Our target is an ester cyclase from Aequorivita.

Target sequence: MVDLNISYLERKIIMSKERNIQAQETFGDAVNSGNLENIRGVVSENVKDHDPAEIQGKGAQGFIDFFSMMRKAFPDFKVDVKHMVTDEENVSFAYTASGTHKGNFMGISPTGKSFQVRGMQISRFEDGKLIERWGSTDELGILKQLGFDPTS

Starting minibinder: MEENLSSYVQLIIKRLDDSGIDASVLSADQISLFERYANGKPTPPEDKAEAFRKLDELSARFPDNEFVQLLVASHRRMVKNNELIRLGPI

The structures here are modeled rather than measured, so take every effect on binding as a prediction.

## Round 1: S7E, L11R, S74R, I85F

We begin with S7E, L11R, S74R and I85F, a variant that should, by prediction, bind far less tightly than the starting design. Originally, binder S7 hydrogen-bonds to target N104 and M106, and binder S74 to target E54. Binder L11 rests on target I55, and binder I85 on target E54 and M106. The variant has no reliable pose, so we cannot tell whether new charge or new bulk is responsible. The start remains the current lead.

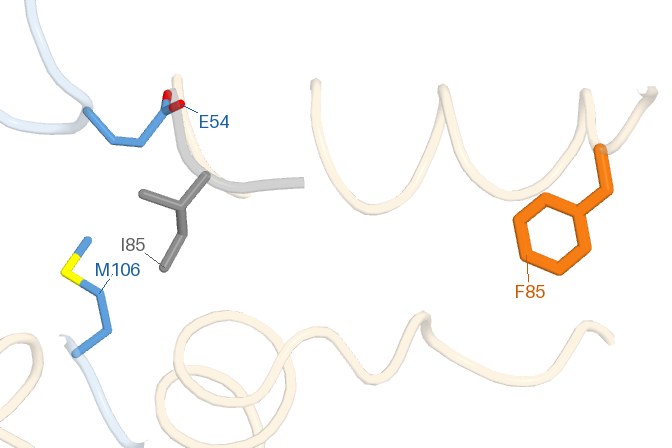
I85F, laid onto the earlier pose, with the old side chain gray, the new one orange, and target E54 and M106 blue. Each close-up shows one of several predicted models, with close polar atoms joined by dashes; a bond that most other predictions lack is treated as absent in the text.

## Round 2: L11M, K14N, S74R, P89W

After L11M, K14N, S74R and P89W, the binder is predicted to hold on far more loosely than the current lead. Asparagine cannot keep binder K14's salt bridge to target D65. Binder P89, in the tail, nestles against target F63, F66 and F67, where tryptophan may be too large. Those are only suspicions, since the edits come together and yield no dependable pose.

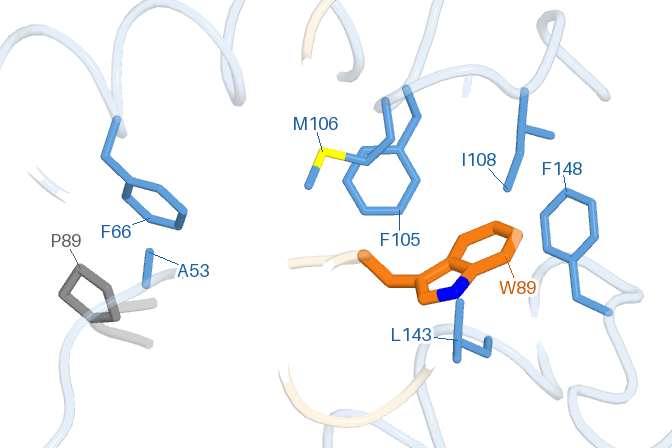
P89W, laid onto the earlier pose, with target residues including A53, F66 and F105.

## Round 3: N39K

With N39K in helix 2, the modeled binder plausibly binds worse. Both side chains only graze the target, around G107. The clearer change is in helix 1, where binder S7 loses a hydrogen bond to target N104, and binder S7 and Y8 lose their backbone pairing with target M106. The lysine may shift how the binder sits on this loop.

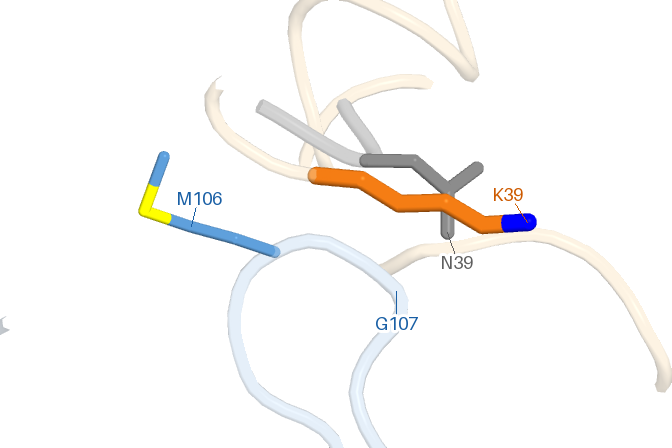
N39K beside target M106 and G107.

## Round 4: Q30L, M78L

Q30L with M78L is likely an improvement in predicted binding. Binder position 30, in helix 2, makes no lasting contact either way, while position 78, in helix 4, leans on target E54 as methionine or leucine. Binder S74 now also presses against that glutamate, and binder Y8 loses its backbone bond to target M106. These contacts do not really explain the gain. Both edits go into the current lead.

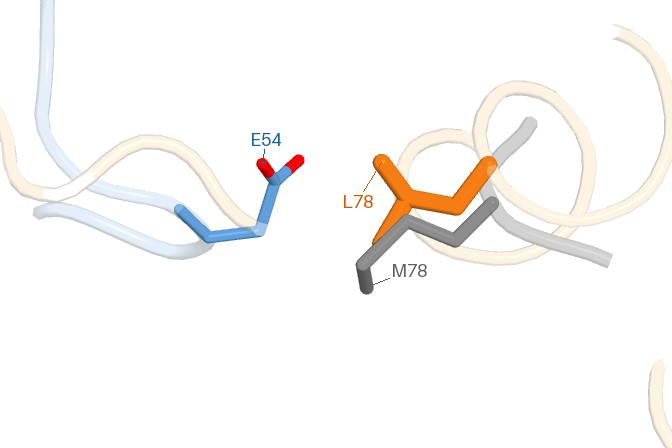
M78L beside target E54.

## Round 5: K14H, G40L, R86N, I90S

With K14H, G40L, R86N and I90S, computed affinity seems far lower, and no convincing pose emerges. In the current lead, binder K14 and G40 hardly engage the target, but the tail does. Binder R86 holds target E54 through backbone hydrogen bonds and a salt bridge, and binder I90 lies against target F66, M70, F77 and T137. Removing that charge, or putting polar serine in a greasy pocket, could each be costly.

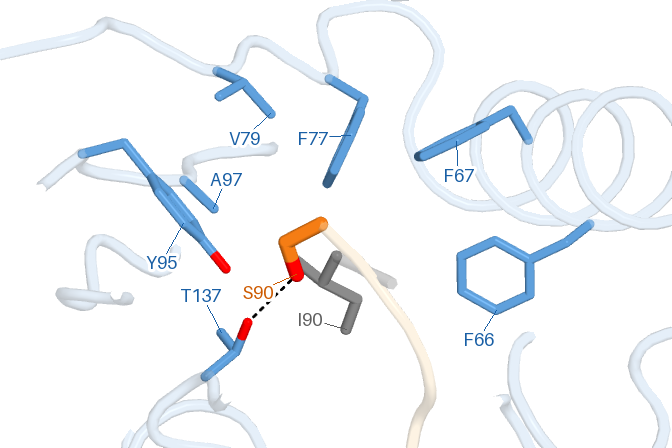
I90S among target residues including F66, F77, Y95 and T137.

## Round 6: G40K, I90V

One would expect the G40K, I90V variant to bind far more weakly than the current lead. Binder G40, in a loop, only brushes target F148 and P150, so lysine would bring a charge toward nonpolar surroundings. Valine shortens the binder's last side chain by a carbon, perhaps underfilling its pocket. The variant's placement is uncertain, and we cannot separate the two effects.

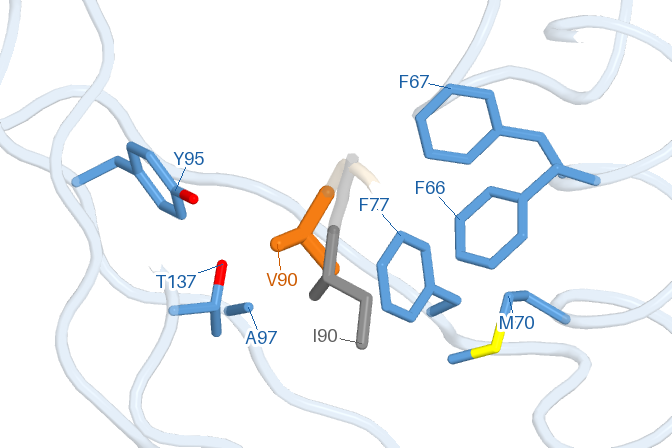
I90V among target residues including F66, M70, F77 and T137.

## Round 7: G40F

The G40F variant should bind more tightly than the current lead, according to the prediction. Where glycine had no side chain to offer, phenylalanine settles against target F105, M106, I108 and L143. Some packing slips elsewhere, including binder I12 on target I55 and binder P89 on target F67. Covering this hydrophobic patch with a ring apparently outweighs those losses, and we carry G40F forward.

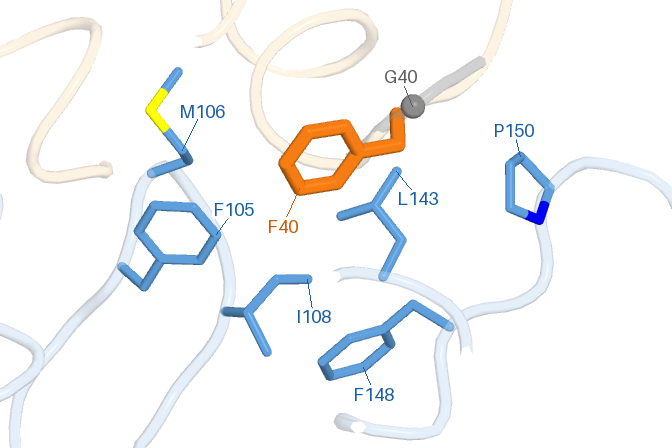
G40F with target F105, M106, I108, L143, F148 and P150.

## Round 8: R15S

After R15S, the binder is expected to hold the target more loosely. Binder R15 reaches from helix 1 to hydrogen-bond with the backbone of target I55, whereas serine scarcely reaches that residue. Other helix 1 residues pick up packing, including binder K14 on target D65, but apparently too little to compensate. This suggests that position 15 needs reach.

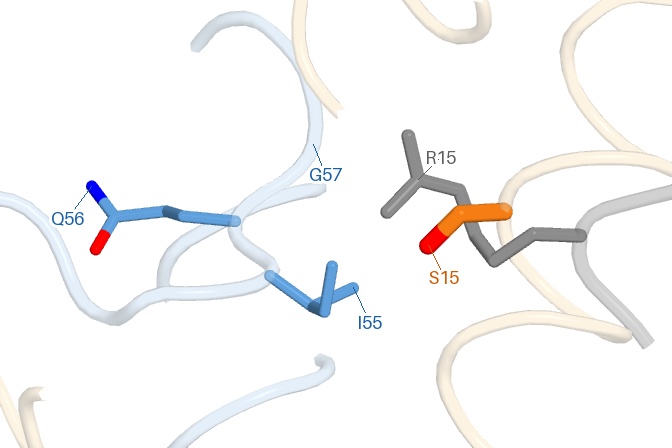
R15S beside target I55, Q56 and G57.

## Round 9: R15Y, L70K, L78M, I85P

With R15Y, L70K, L78M and I85P in place, the modeled binder plausibly binds better. Binder Y15 lies along target I55, Q56 and G57, and hydrogen-bonds to the target's G57 backbone and D65. Tyrosine suits such a site, offering a flat ring with a polar tip. Binder K14 also regains its salt bridge to target D65.

Meanwhile, binder K70, in helix 4, gives up leucine's contact with target I55. The restored binder M78 still touches target E54, and binder P85 keeps isoleucine's partners, target E54 and M106. Tyrosine is a tempting explanation, but this round does not isolate it. All four edits enter the current lead.

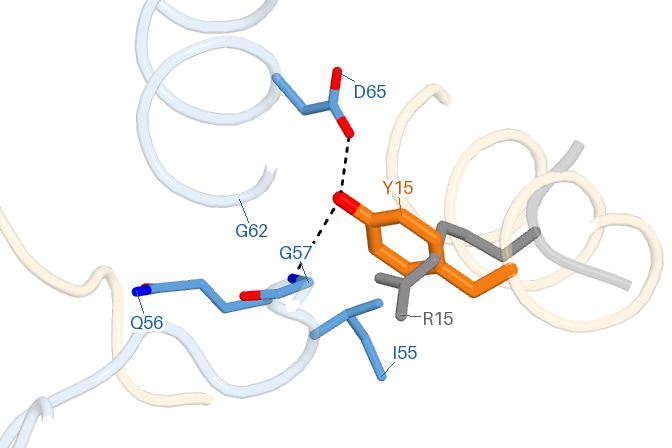
R15Y with target I55, Q56, G57, G62 and D65.

## Round 10: L11A

L11A is likely a wash for predicted binding. Alanine at this helix 1 position still touches target I55, while binder Y8 gains contact with target E54 and binder R86 with target P52. Leucine's extra bulk therefore looks dispensable, though with nothing gained, the current lead keeps it.

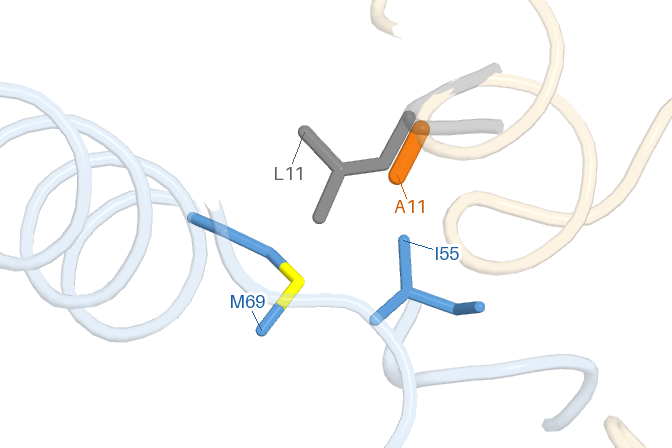
L11A with target I55 and M69.

## Round 11: F40I, P85V

For F40I with P85V, computed affinity appears far lower than the current lead's. Binder F40 had covered target M106, I108 and L143, and binder P85 had rested on target E54 and M106, but the variant finds no trustworthy pose. Isoleucine may lack the ring's reach, and valine may loosen a tail that proline stiffens. Either way, staying hydrophobic at both positions does not seem sufficient.

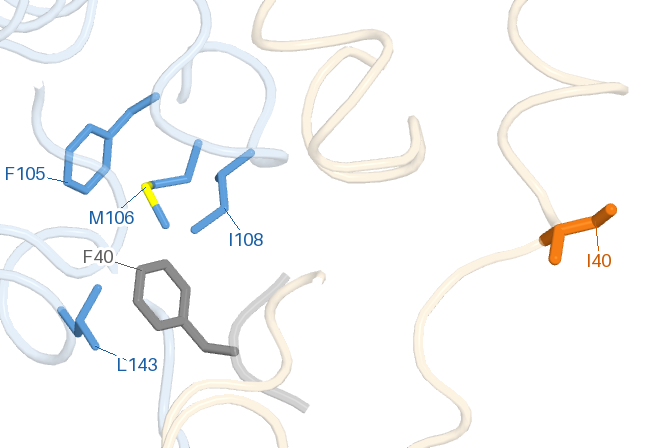
F40I, laid onto the earlier pose, with target F105, M106, I108 and L143.

## Round 12: A38L

One would expect A38L to make binding much weaker. Binder A38, in helix 2, forms a backbone-to-backbone hydrogen bond with target G107, and leucine trades it for packing against target M106. Binder N39 also leaves target G107, and binder S7 loses its backbone pairing with target M106. The larger side chain probably props apart backbones that need to meet.

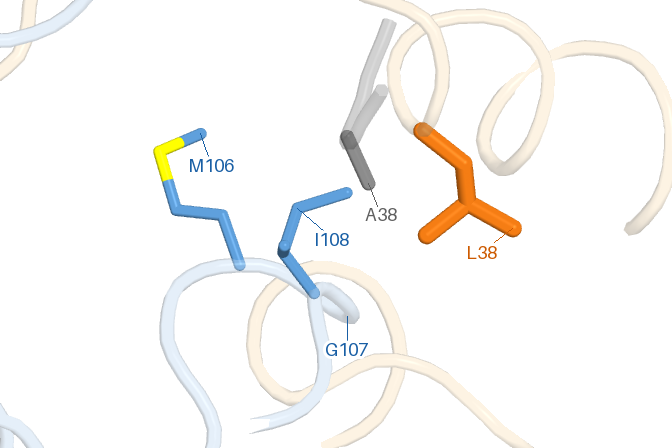
A38L, with the old binder laid onto the new pose, near target M106, G107 and I108.

## Round 13: A38S

The A38S variant should, by prediction, bind about as well as the current lead. Serine preserves the backbone bond to target G107, and the other contacts stay put. Set beside leucine, this suggests that small size matters more here than polarity. We stay with alanine.

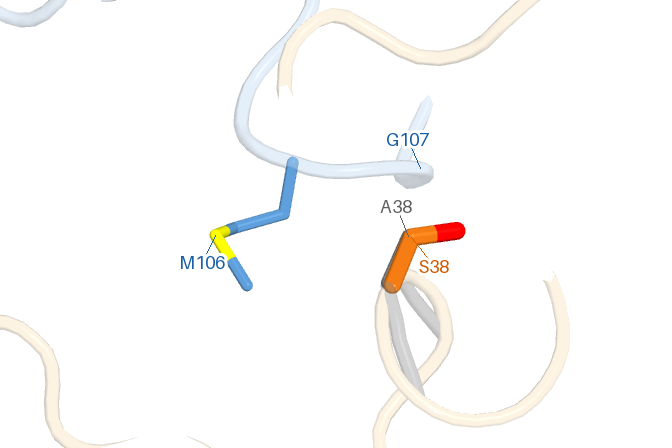
A38S beside target M106 and G107.

## Round 14: N4E, Y15R, T43V, P89A

After N4E, Y15R, T43V and P89A, the binder's predicted grip is looser. Binder loop positions 4 and 43 have no steady partner before or after. Binder R15 hydrogen-bonds to the backbone of target I55 and Q56, but lacks tyrosine's bond to target D65.

Binder A89 gives up proline's packing against target F63, F66 and F67, and its backbone instead bonds to target D51, Y95 and T137. Binder R86 loses its salt bridge to target E54, and binder I90 leaves target M70. The new hydrogen bonds apparently do not repay the losses, though no single edit can be blamed.

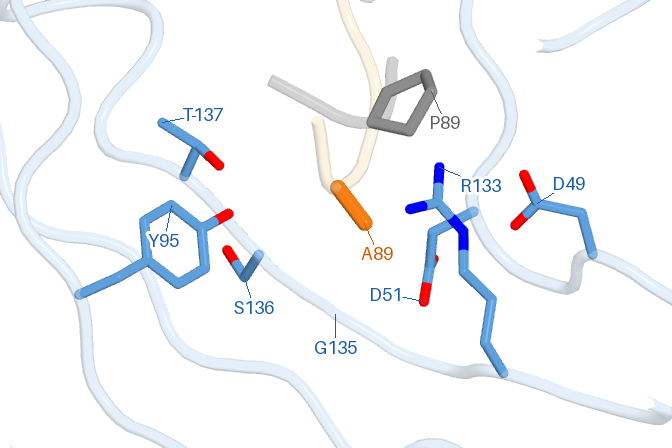
P89A with target residues including D51, Y95, G135 and T137.

## Round 15: S7A

With S7A, modeled binding is plausibly about the same. Removing the hydroxyl costs a hydrogen bond to the backbone of target M106, and contact with target M69 goes too. But binder A7 keeps the backbone-to-backbone bond with target M106 and now rests against that residue, as does binder L87. The hydroxyl looks optional, and the current lead is unchanged.

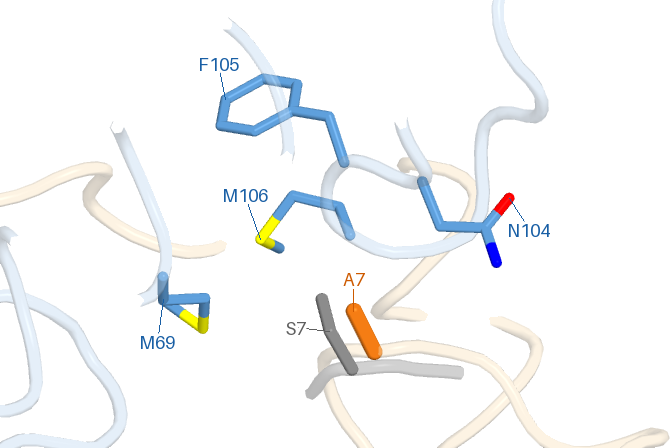
S7A with target M69, N104, F105 and M106.

## Round 16: Y15R, D18E

The Y15R, D18E variant seemingly has lower computed affinity than the current lead. Binder R15 forms a salt bridge with target D65 but gives up tyrosine's packing on target I55 and Q56. Further along helix 1, binder D18 had no steady contact, and the longer glutamate brings its negative charge close to target D65. Binder R86 also loses its salt bridge to target E54. Lost contacts and repulsion could both contribute.

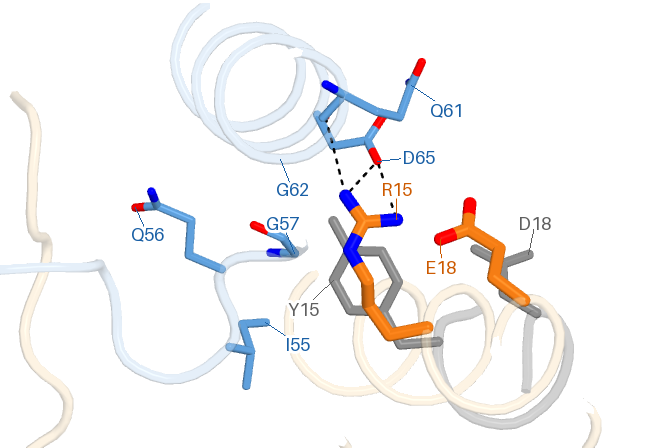
Y15R and D18E with target residues including I55, Q56, G57 and D65.

## Round 17: A38V, M78I

One would expect A38V with M78I to bind far more weakly than the current lead. Binder I78 retains contact with target E54. Binder V38, like leucine earlier, touches target M106 and forfeits the backbone bond to target G107, while binder Y8 and F40 come away from target M106. That parallel points to crowding at position 38, although M78I may contribute.

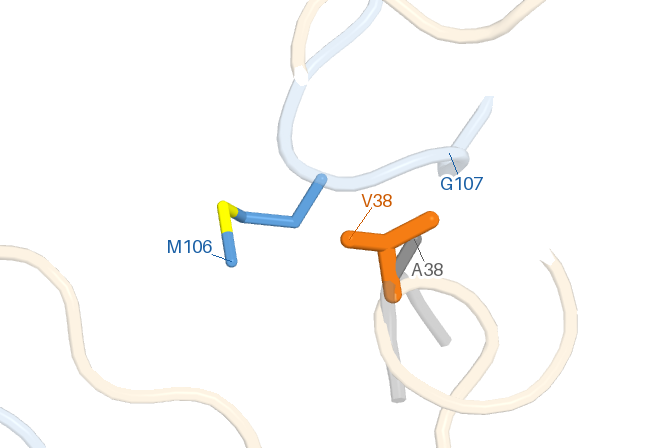
A38V beside target M106 and G107.

## What this target wants

The best design overall comes from round 9 and is predicted to bind far better than the start, with a confidently modeled interface. It carries R15Y, Q30L, G40F, L70K and I85P.

Final sequence: MEENLSSYVQLIIKYLDDSGIDASVLSADLISLFERYANFKPTPPEDKAEAFRKLDELSARFPDNEFVQKLVASHRRMVKNNELPRLGPI

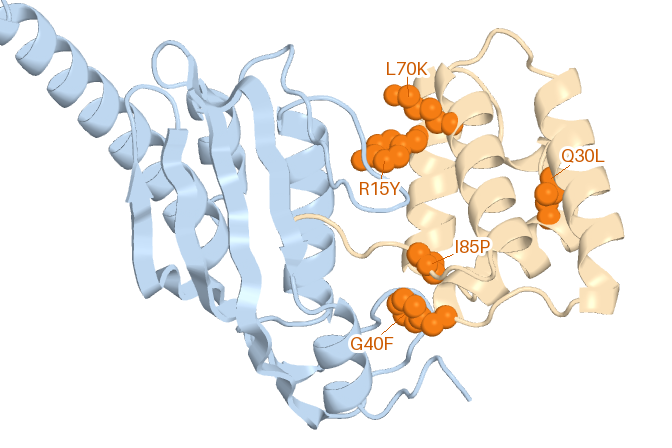
The whole final complex, with the target pale blue, the binder pale orange, and side chains that differ from the start as orange spheres.

The predictions favor phenylalanine at binder position 40, covering target M106, I108 and L143, the one gain traced to a single edit. Nearby, they favor alanine or serine at binder 38, small enough to let the backbone meet target G107. At binder 15 they favor tyrosine, lying along target I55 to G57 and bonding to target D65, though it arrived with other edits. Binder positions 7 and 11 each tolerate alanine.

The favored designs also keep their hold on target E54, through binder S74's hydroxyl and the positive charges of binder R77 and R86. They keep a hydrophobic tail as well, with binder L87 on target F105, and binder P89 and I90 in the pocket around target F66.

The predictions argue against bulk at binder 38, lysine at 39 and serine at 15. More tentatively, since these edits came in groups, they discourage replacing binder P89, shrinking binder I90, or bringing a negative charge toward target D65.